A nanobody against a fungal glutathione S-transferase kappa

An isoleucine on a helix of the target, glutathione S-transferase kappa from Sordariomycetes, offers a hydrophobic surface among polar and charged neighbors. In the starting nanobody, a tyrosine, a phenylalanine and a proline gather around it. All structures here are computed models, and the binding outcomes are predicted from them rather than measured.

Target sequence: MPPPKINLFFDIVSPFAYEAFHIIKHNVTFEGVELTLTPMFLGGLLKACGNSPPVFIKNKAKWITVERLRWARLFDIPMHDELVANFPPNTMHTMRALALIPQQDQEQLSRVVERLFHEFFVNRKAIETQEVFGPILREVLAGETAESVIQQADTEGKTALKINTDKAFETGAFGTPWFVCTTSDGKTDSFWGVDHLGQVADFLSLERVVPSRAWRAIM

Starting nanobody: QVQLVESGGGLVQPGGSLRLSCAASGFTLSKAYLTWVRQAPGKGPEWIADIYEKGKIYRDDSTKGRFTISRDNAKNTLYLQMTSLKPEDTALYYCTAFLLNPSTGVPVSVYRGPGTQVTVSS

In silico complex, binder last:
């Protein structure tokens, strides 16, 4: 039997995508899951859906600054109390570079993504700039691969990111984090949001292990 | 064994036409997403057009109406038909191919040809 699978469609801009990534990578509930990371561009997805960016909806931007901390603290996820001053930055170029990391190199992609999330949400770095994401790519990827990814981001990366974003939309996505989940016996279903990871665990027949200080009513 | 080889470049006068070819081997071109990109001396690379596995086309607005992307699946060849050429079209033109995971529909690998030079000059 193949392991249960989660395909996480994400944009680095999303604190909830960071939290979902961190929970899936570190919570024992998901230890047996094959995680696939699929970079997509949230701005493009919202346009395809006829949706507005959450930060431009009155009151929702303020709610996001509060809610992401609640989830981070509940699961002991490192996260700075404040977002970057220019939140949300335009992550298109960075996401184009991520989309060029071959899907078969999920370990390398996962390490780059982990570093970018950490620098963005813990250290408040401008991950949308080559000054920040370039060194991370060079550290994780083989040298020629890193330079190729950086140089091709706005050409081949544009195409790759569009393919991934279109695929997210095709599966029904309207935001991120978006999870396309496959059971060991091949059943597929989709979920949205860090607050649905319990339903993901149930769908994949995983035994949920919540943080020791978690409030019982949300279990 | 995946190869992309461009041809059809050369010197052409302003207002002229060229048809570039990108011959693919080692994979079935109709099952890939395909792109033309160009790079002028001293400039960054510039995306021109995509053709998706089901034939849907996306084009850059600046060359729209002058450049047409197409493919011939029987010959496993991608084309870029260029008309009304201008000196600013002078560049190295190359094709890329994205091979997709058949289960997920997302790219697993990308390949790039060495390019063919187009020079538009009187």
């Amino acid at each position: 039997m193949p392991p249960p699978k989660i395909n996480l469609f994400f944009d680095i801009v999303s604190p909830f995508a960071y939290e979902a990534f961190h929970i899936i990578k570190h919570n024992v509930t998901f230890e047996g899951v094959e995680l696939t990371l699929t970079p997509m561009f949230l701005g493009g997805l919202l346009k395809a859906c006829g949706n507005s960016p959450p930060v431009f909806i009155k009151n929702k931007a303020k709610w996001i600054t509060v809610e992401r901390l609640r989830w981070a603290r509940l699961f002991d996820i490192p996260m700075h109390d404040e977002l970057v001053a220019n939140f949300p930055p335009n992550t298109m170029h960075t996401m184009r570079a991520l989309a060029l990391i071959p899907q078969q190199d999920q370990e390398q992609l996962s390490r780059v993504v982990e570093r970018l999330f950490h620098e963005f949400f813990v250290n408040r770095k401008a991950i949308e700039t080559q000054e920040v994401f370039g060194p991370i790519l060079r550290e994780v990827l083989a040298g020629e691969t890193a330079e190729s990814v950086i140089q091709q981001a706005d050409t081949e990366g544009k195409t790759a990111l569009k393919i991934n974003t279109d695929k997210a939309f095709e599966t029904g996505a309207f935001g991120t984090p978006w999870f396309v989940c496959t059971t060991s016996d091949g059943k597929t279903d989709s979920f949205w949001g860090v607050d649905h990871l319990g339903q993901v665990a149930d769908f994949l027949s995983l035994e949920r292990v919540v943080p020791s200080r978690a409030w019982r009513a949300i279990m | 064994q995946v190869q992309l080889v461009e041809s059809g470049g050369g010197l052409v006068q302003p207002g002229g036409s060229l048809r570039l070819s990108c011959a693919a081997s080692g994979f079935t071109l109709s099952k890939a997403y395909l792109t033309w990109v160009r790079q002028a001396p001293g400039k960054g690379p510039e995306w021109i057009a995509d053709i998706y596995e089901k034939g849907k086309i996306y084009r850059d607005d600046s060359t729209k109406g002058r450049f047409t992307i197409s493919r011939d699946n029987a010959k496993n060849t991608l084309y870029l038909q260029m008309t009304s050429l201008k000196p600013e079209d002078t560049a190295l033109y190359y094709c890329t191919a994205f091979l997709l995971n058949p289960s997920t529909g997302v790219p697993v690998s990308v390949y790039r040809g060495p390019g063919t030079q187009v020079t538009v000059s009187s």

Numbering is sequential along each chain, with no antibody scheme. The isoleucine is target I163, and its partners are binder Y33 in CDR1 and F98 and P107 in CDR3. Nearby, binder T35 and D50 hydrogen bond to target T159, and binder R112 forms a salt bridge with target E156. Each trial makes one mutation in the template, meaning the best nanobody so far, and is compared with it.

Trial 1 changes V to K at position 110, a CDR3 residue with no consistent contact with the target. Predicted affinity falls. The variant cannot be placed reliably on the target, so its contacts offer no explanation.

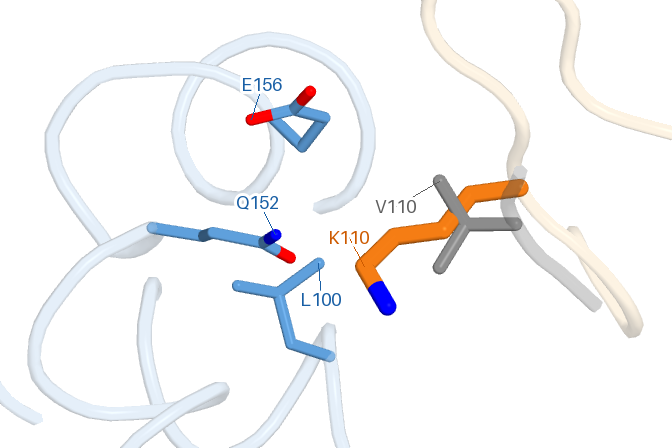
V to K at position 110, with the old side chain in gray, the new one in orange, and target L100, Q152 and E156 in blue. Throughout, dashed lines are the polar contacts of just the one model drawn; some don't hold up in repeat predictions, and the text doesn't count them.

Trial 2 makes T to K at position 96, where the CDR3 threonine rests against target E156. The mutation is predicted to be very damaging, and the modeled binding arrangement is uncertain. A lysine beside a glutamate looks attractive on paper, but target E156 already pairs with binder R112, and there may be too little room for another long cation.

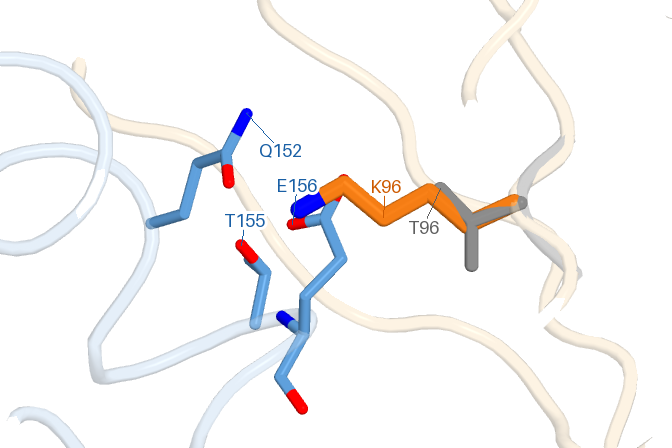
T to K at position 96, overlaid on the template's pose, with target Q152, T155 and E156.

Trial 3 tests F to Q at position 98. This ring lies across target E156, T159, A160 and I163. Predicted affinity falls steeply, and no dependable complex emerges. Glutamine probably cannot replace the broad nonpolar face that phenylalanine presents to the helix.

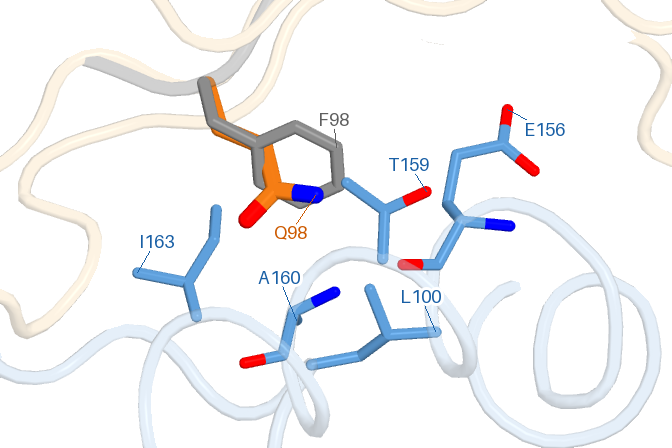
F to Q at position 98, overlaid on the template's pose, with target E156, T159, A160 and I163.

Trial 4 changes E to N at position 53 in CDR2, where the glutamate has no lasting target contact. Predicted affinity rises greatly, and this variant becomes the template. The asparagine also stays clear of the target, but the interface shifts. Binder Y33 now touches target T159, binder R59 meets target K162, and binder W47 takes over from T35 in hydrogen bonding to target T159. Binder V37 and P45 leave target T155. Removing a negative charge may help indirectly, though the contacts do not establish a cause.

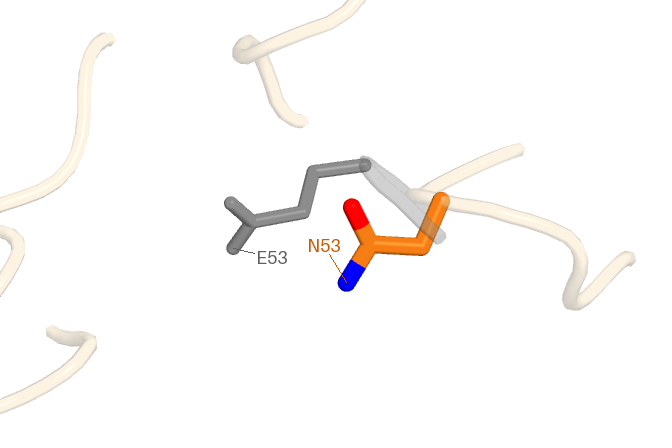
E to N at position 53, with the old binder overlaid on the new pose and no target residue near enough to draw.

Trial 5 introduces V to Y at position 106. In the new template, this CDR3 valine sits among target T38, Q103, N164 and K167. The change is computed to be highly unfavorable. With no trustworthy placement of the variant, we can only suspect that the ring is too bulky for this spot.

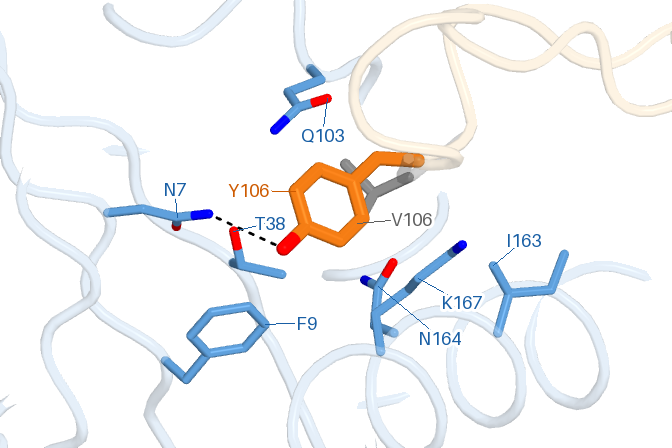
V to Y at position 106, near target T38, Q103, N164 and K167.

Trial 6 makes V to R at position 110, whose valine now touches target E156. This is expected to reduce affinity sharply, and the bound geometry is unresolved. Both lysine and arginine fare poorly here, suggesting that a long, positive side chain is unsuitable despite the nearby glutamate.

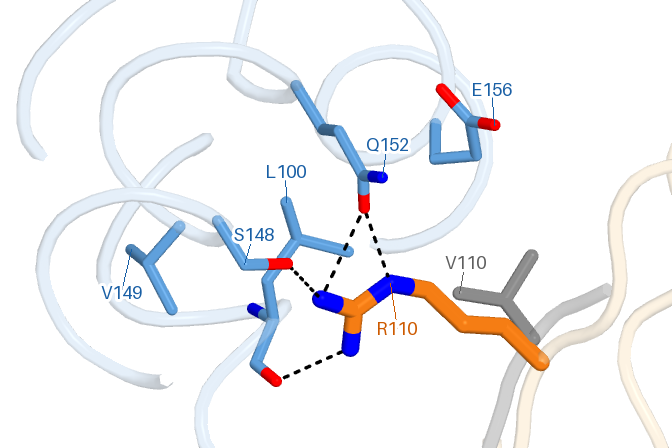
V to R at position 110, near target L100, Q152 and E156.

Trial 7 changes Y to S at position 52, a CDR2 residue without a persistent target partner. The mutation is predicted to be advantageous and joins N53 in the template. Serine has no regular partner either. Elsewhere, binder V37 and P45 return to target T155, and binder D50 replaces W47 in hydrogen bonding to target T159. Binder R59 and P107 lose their contacts with target K162 and A160, respectively. The smaller residue may let the nanobody settle differently, but no direct contact explains the gain.

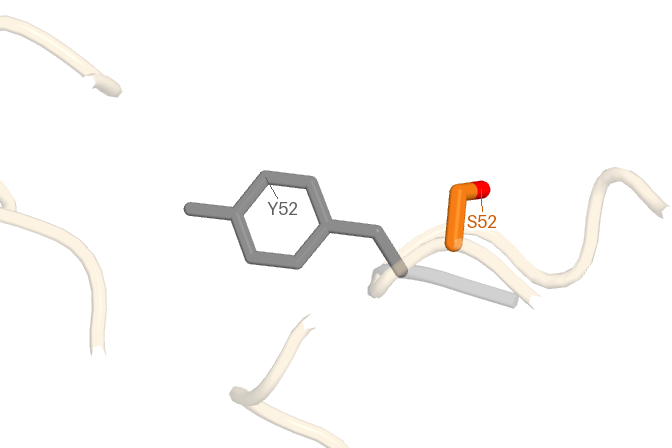
Y to S at position 52, with no target residue close enough to show.

Trial 8 tests V to L at position 106, where valine currently contacts target N164 and K167. Predicted affinity rises, so L106 is carried forward. Leucine keeps those partners and also reaches target T38. Binder T104 gains a backbone hydrogen bond to target K167, while binder L100 parts from target I163. The extra carbon plausibly fills the space better without the bulk of a ring.

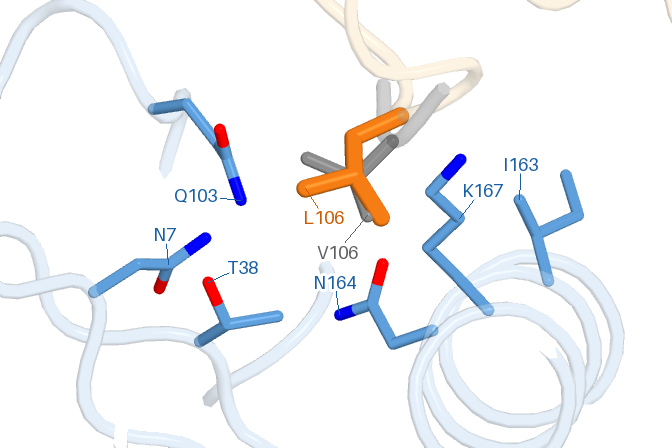
V to L at position 106, beside target T38, N164 and K167.

Trial 9 makes F to R at position 98, replacing the ring that covers target E156, T159, A160 and I163. A large loss of affinity is predicted, and the model gives no reliable arrangement for the pair. Any attraction to target E156 is probably outweighed by putting a charge against nonpolar A160 and I163.

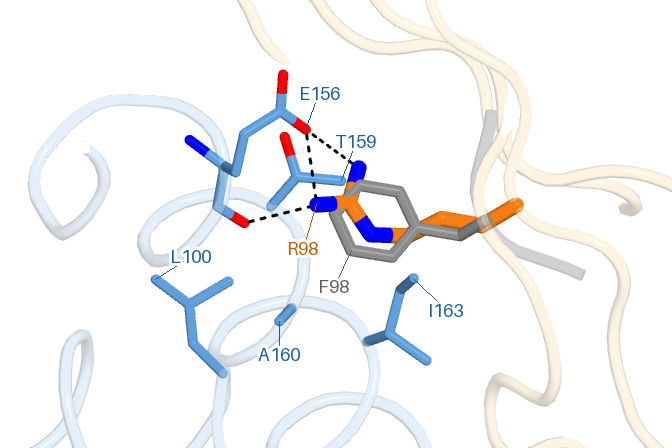
F to R at position 98, facing target E156, T159, A160 and I163.

Trial 10 introduces L to Y at position 106, where leucine lies against target T38, N164 and K167. Predicted affinity drops substantially. The tyrosine hydrogen bonds to target N7 and touches F9 and K167, but gives up T38 and N164. The new hydrogen bond apparently does not compensate for losing leucine's fit.

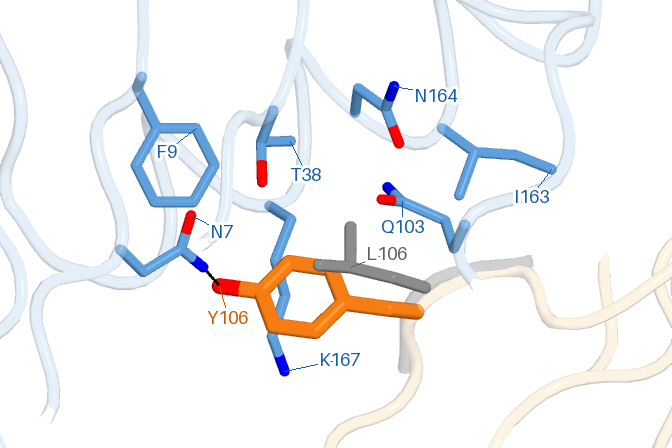
L to Y at position 106, with target N7, F9, T38, N164 and K167.

Trial 11 turns to CDR1 with Y to L at position 33. The tyrosine leans on target T159 and I163. This mutation is expected to reduce affinity. Leucine touches the same residues, so the partners alone do not explain the result; a flat ring may cover them more fully than a branched chain does.

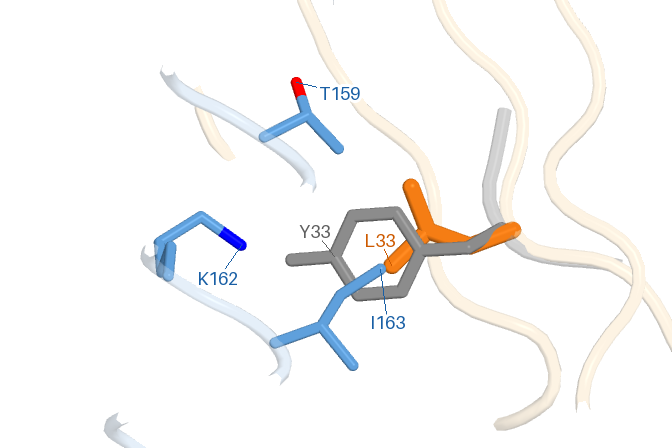
Y to L at position 33, beside target T159, K162 and I163.

Trial 12 tries Y to R at position 33, again replacing the ring over target T159 and I163. The result is computed to be strongly unfavorable. Arginine retains those contacts, and binder F98 additionally reaches target L100. The penalty exceeds that for leucine, perhaps because losing the ring is compounded by partly shielding a charge from water.

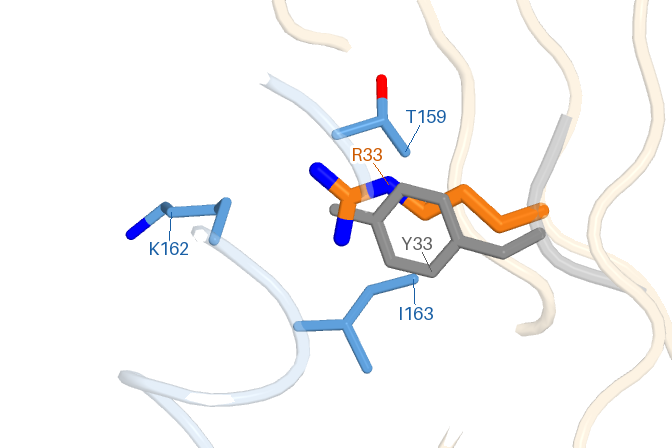
Y to R at position 33, with target T159, K162 and I163.

Trial 13 changes F to N at position 98, where phenylalanine spans target E156, T159, A160 and I163. It is predicted to be severely damaging. Asparagine keeps only I163. Binder D50 also loses target T159, and binder W47 loses target T155, although binder V110 now touches target E156 and binder R112 hydrogen bonds to target T155. Taken with glutamine and arginine, this suggests that the center of the interface depends on a large nonpolar side chain.

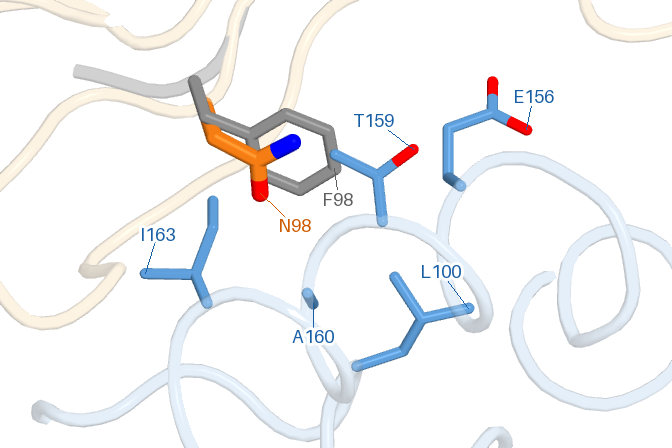
F to N at position 98, with target E156, T159, A160 and I163.

Trial 14 makes L to F at position 106, exchanging the side chain that meets target T38, N164 and K167. Predicted affinity falls by a wide margin. Phenylalanine keeps these partners and adds target F9 and Q103. Binder F98 gains target L100, while binder R112 loses target Q152. Touching more of the target need not mean fitting it better. Since phenylalanine fares badly as tyrosine does, the likely difficulty is the large, rigid ring rather than the hydroxyl.

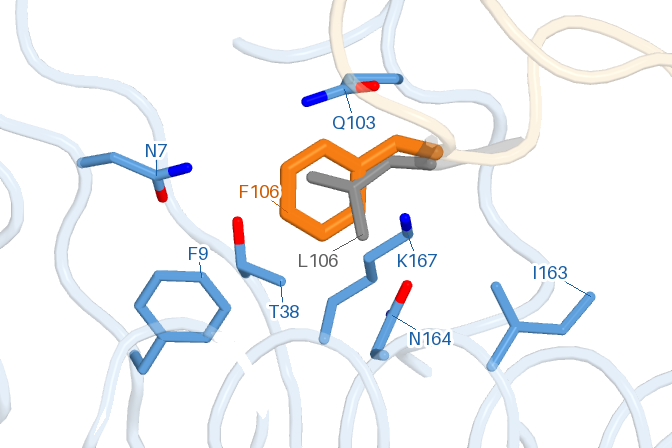
L to F at position 106, among target F9, T38, Q103, N164 and K167.

Trial 15 tests G to N at position 105, a CDR3 glycine that only grazes target I163. The mutation is predicted to be tolerated, with essentially no change, and the template keeps glycine. Asparagine makes the same glancing contact, so its added atoms probably lie mostly in solvent.

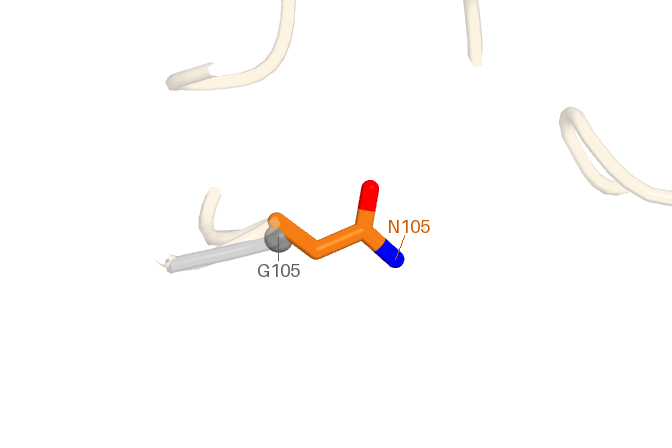
G to N at position 105, with no target residue within drawing range.

Trial 16 introduces Y to W at position 33, where tyrosine covers target T159 and I163. Predicted affinity stays about level, and tyrosine is retained. Tryptophan preserves those contacts and extends to target K162. Elsewhere, binder K54 forms a salt bridge with target E170, binder Y58 hydrogen bonds to target D166, and binder L100 touches target I163, all without a clear net benefit. Set against leucine and arginine, the result suggests that an aromatic face is what matters here.

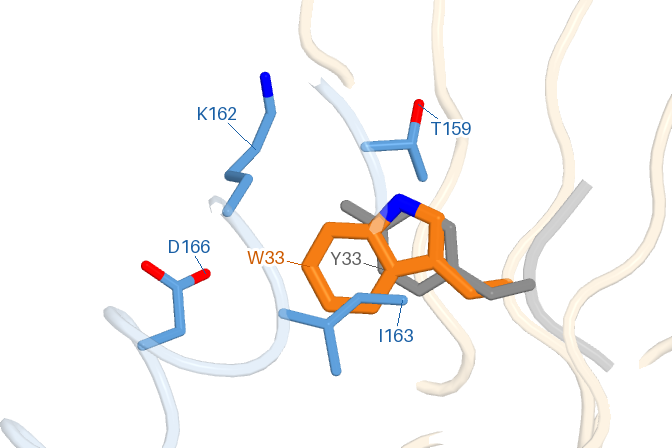
Y to W at position 33, near target T159, K162, I163 and D166.

Trial 17 changes L to Q at position 106, where leucine nestles against target T38, N164 and K167. This is expected to reduce affinity greatly. Glutamine touches and hydrogen bonds to target T38 but loses N164 and K167. Although these target residues are polar, their carbon atoms offer surfaces that seem better matched by a nonpolar partner.

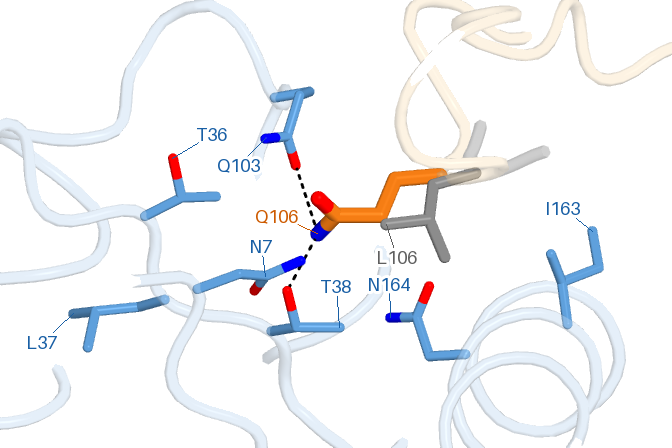
L to Q at position 106, with target T38, Q103 and N164.

The best design overall is the template from trial 8, whose predicted affinity is far above that of the start. It carries Y to S at position 52, E to N at position 53 and V to L at position 106, and its interface is modeled with confidence.

Final nanobody: QVQLVESGGGLVQPGGSLRLSCAASGFTLSKAYLTWVRQAPGKGPEWIADISNKGKIYRDDSTKGRFTISRDNAKNTLYLQMTSLKPEDTALYYCTAFLLNPSTGLPVSVYRGPGTQVTVSS

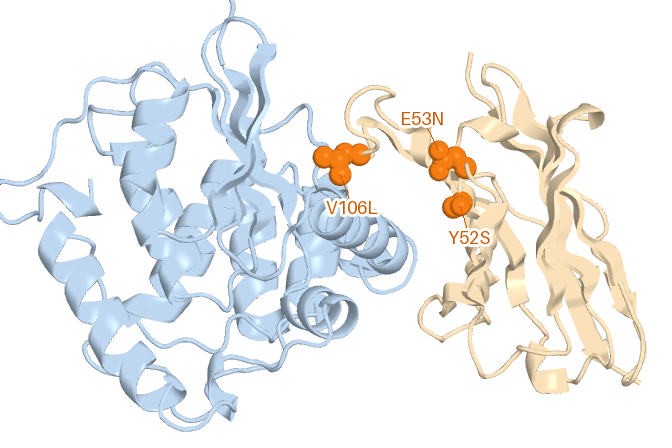
The whole final complex, with the target in pale blue, the binder in pale orange, and the side chains that differ from the start as orange spheres.

The predictions favor a binder that lays aromatic side chains on the target helix around T159 and I163: phenylalanine at binder position 98, and tyrosine or tryptophan at 33. At binder position 106 they favor a medium-sized aliphatic residue, leucine over valine, against target T38, N164 and K167. In CDR2 they favor small, neutral S52 and N53, whose benefit appears indirect.

Around this core, binder T35 and D50 hydrogen bond to target T159, binder T96 and R112 engage target E156, and binder T104 makes a backbone hydrogen bond to target K167. The binder's framework residues V37, P45 and W47 cover target T155. Of these supporting positions only 96 is tested, so the importance of the others is inferred from the model.

The predictions argue against lysine at binder position 96, lysine or arginine at 110, polar or charged replacements at 98, loss of the ring at 33, and aromatic rings or glutamine at 106. On this surface, they favor side chains of fitting size and shape, and a nearby opposite charge or an added hydrogen bond is not enough by itself to raise predicted affinity.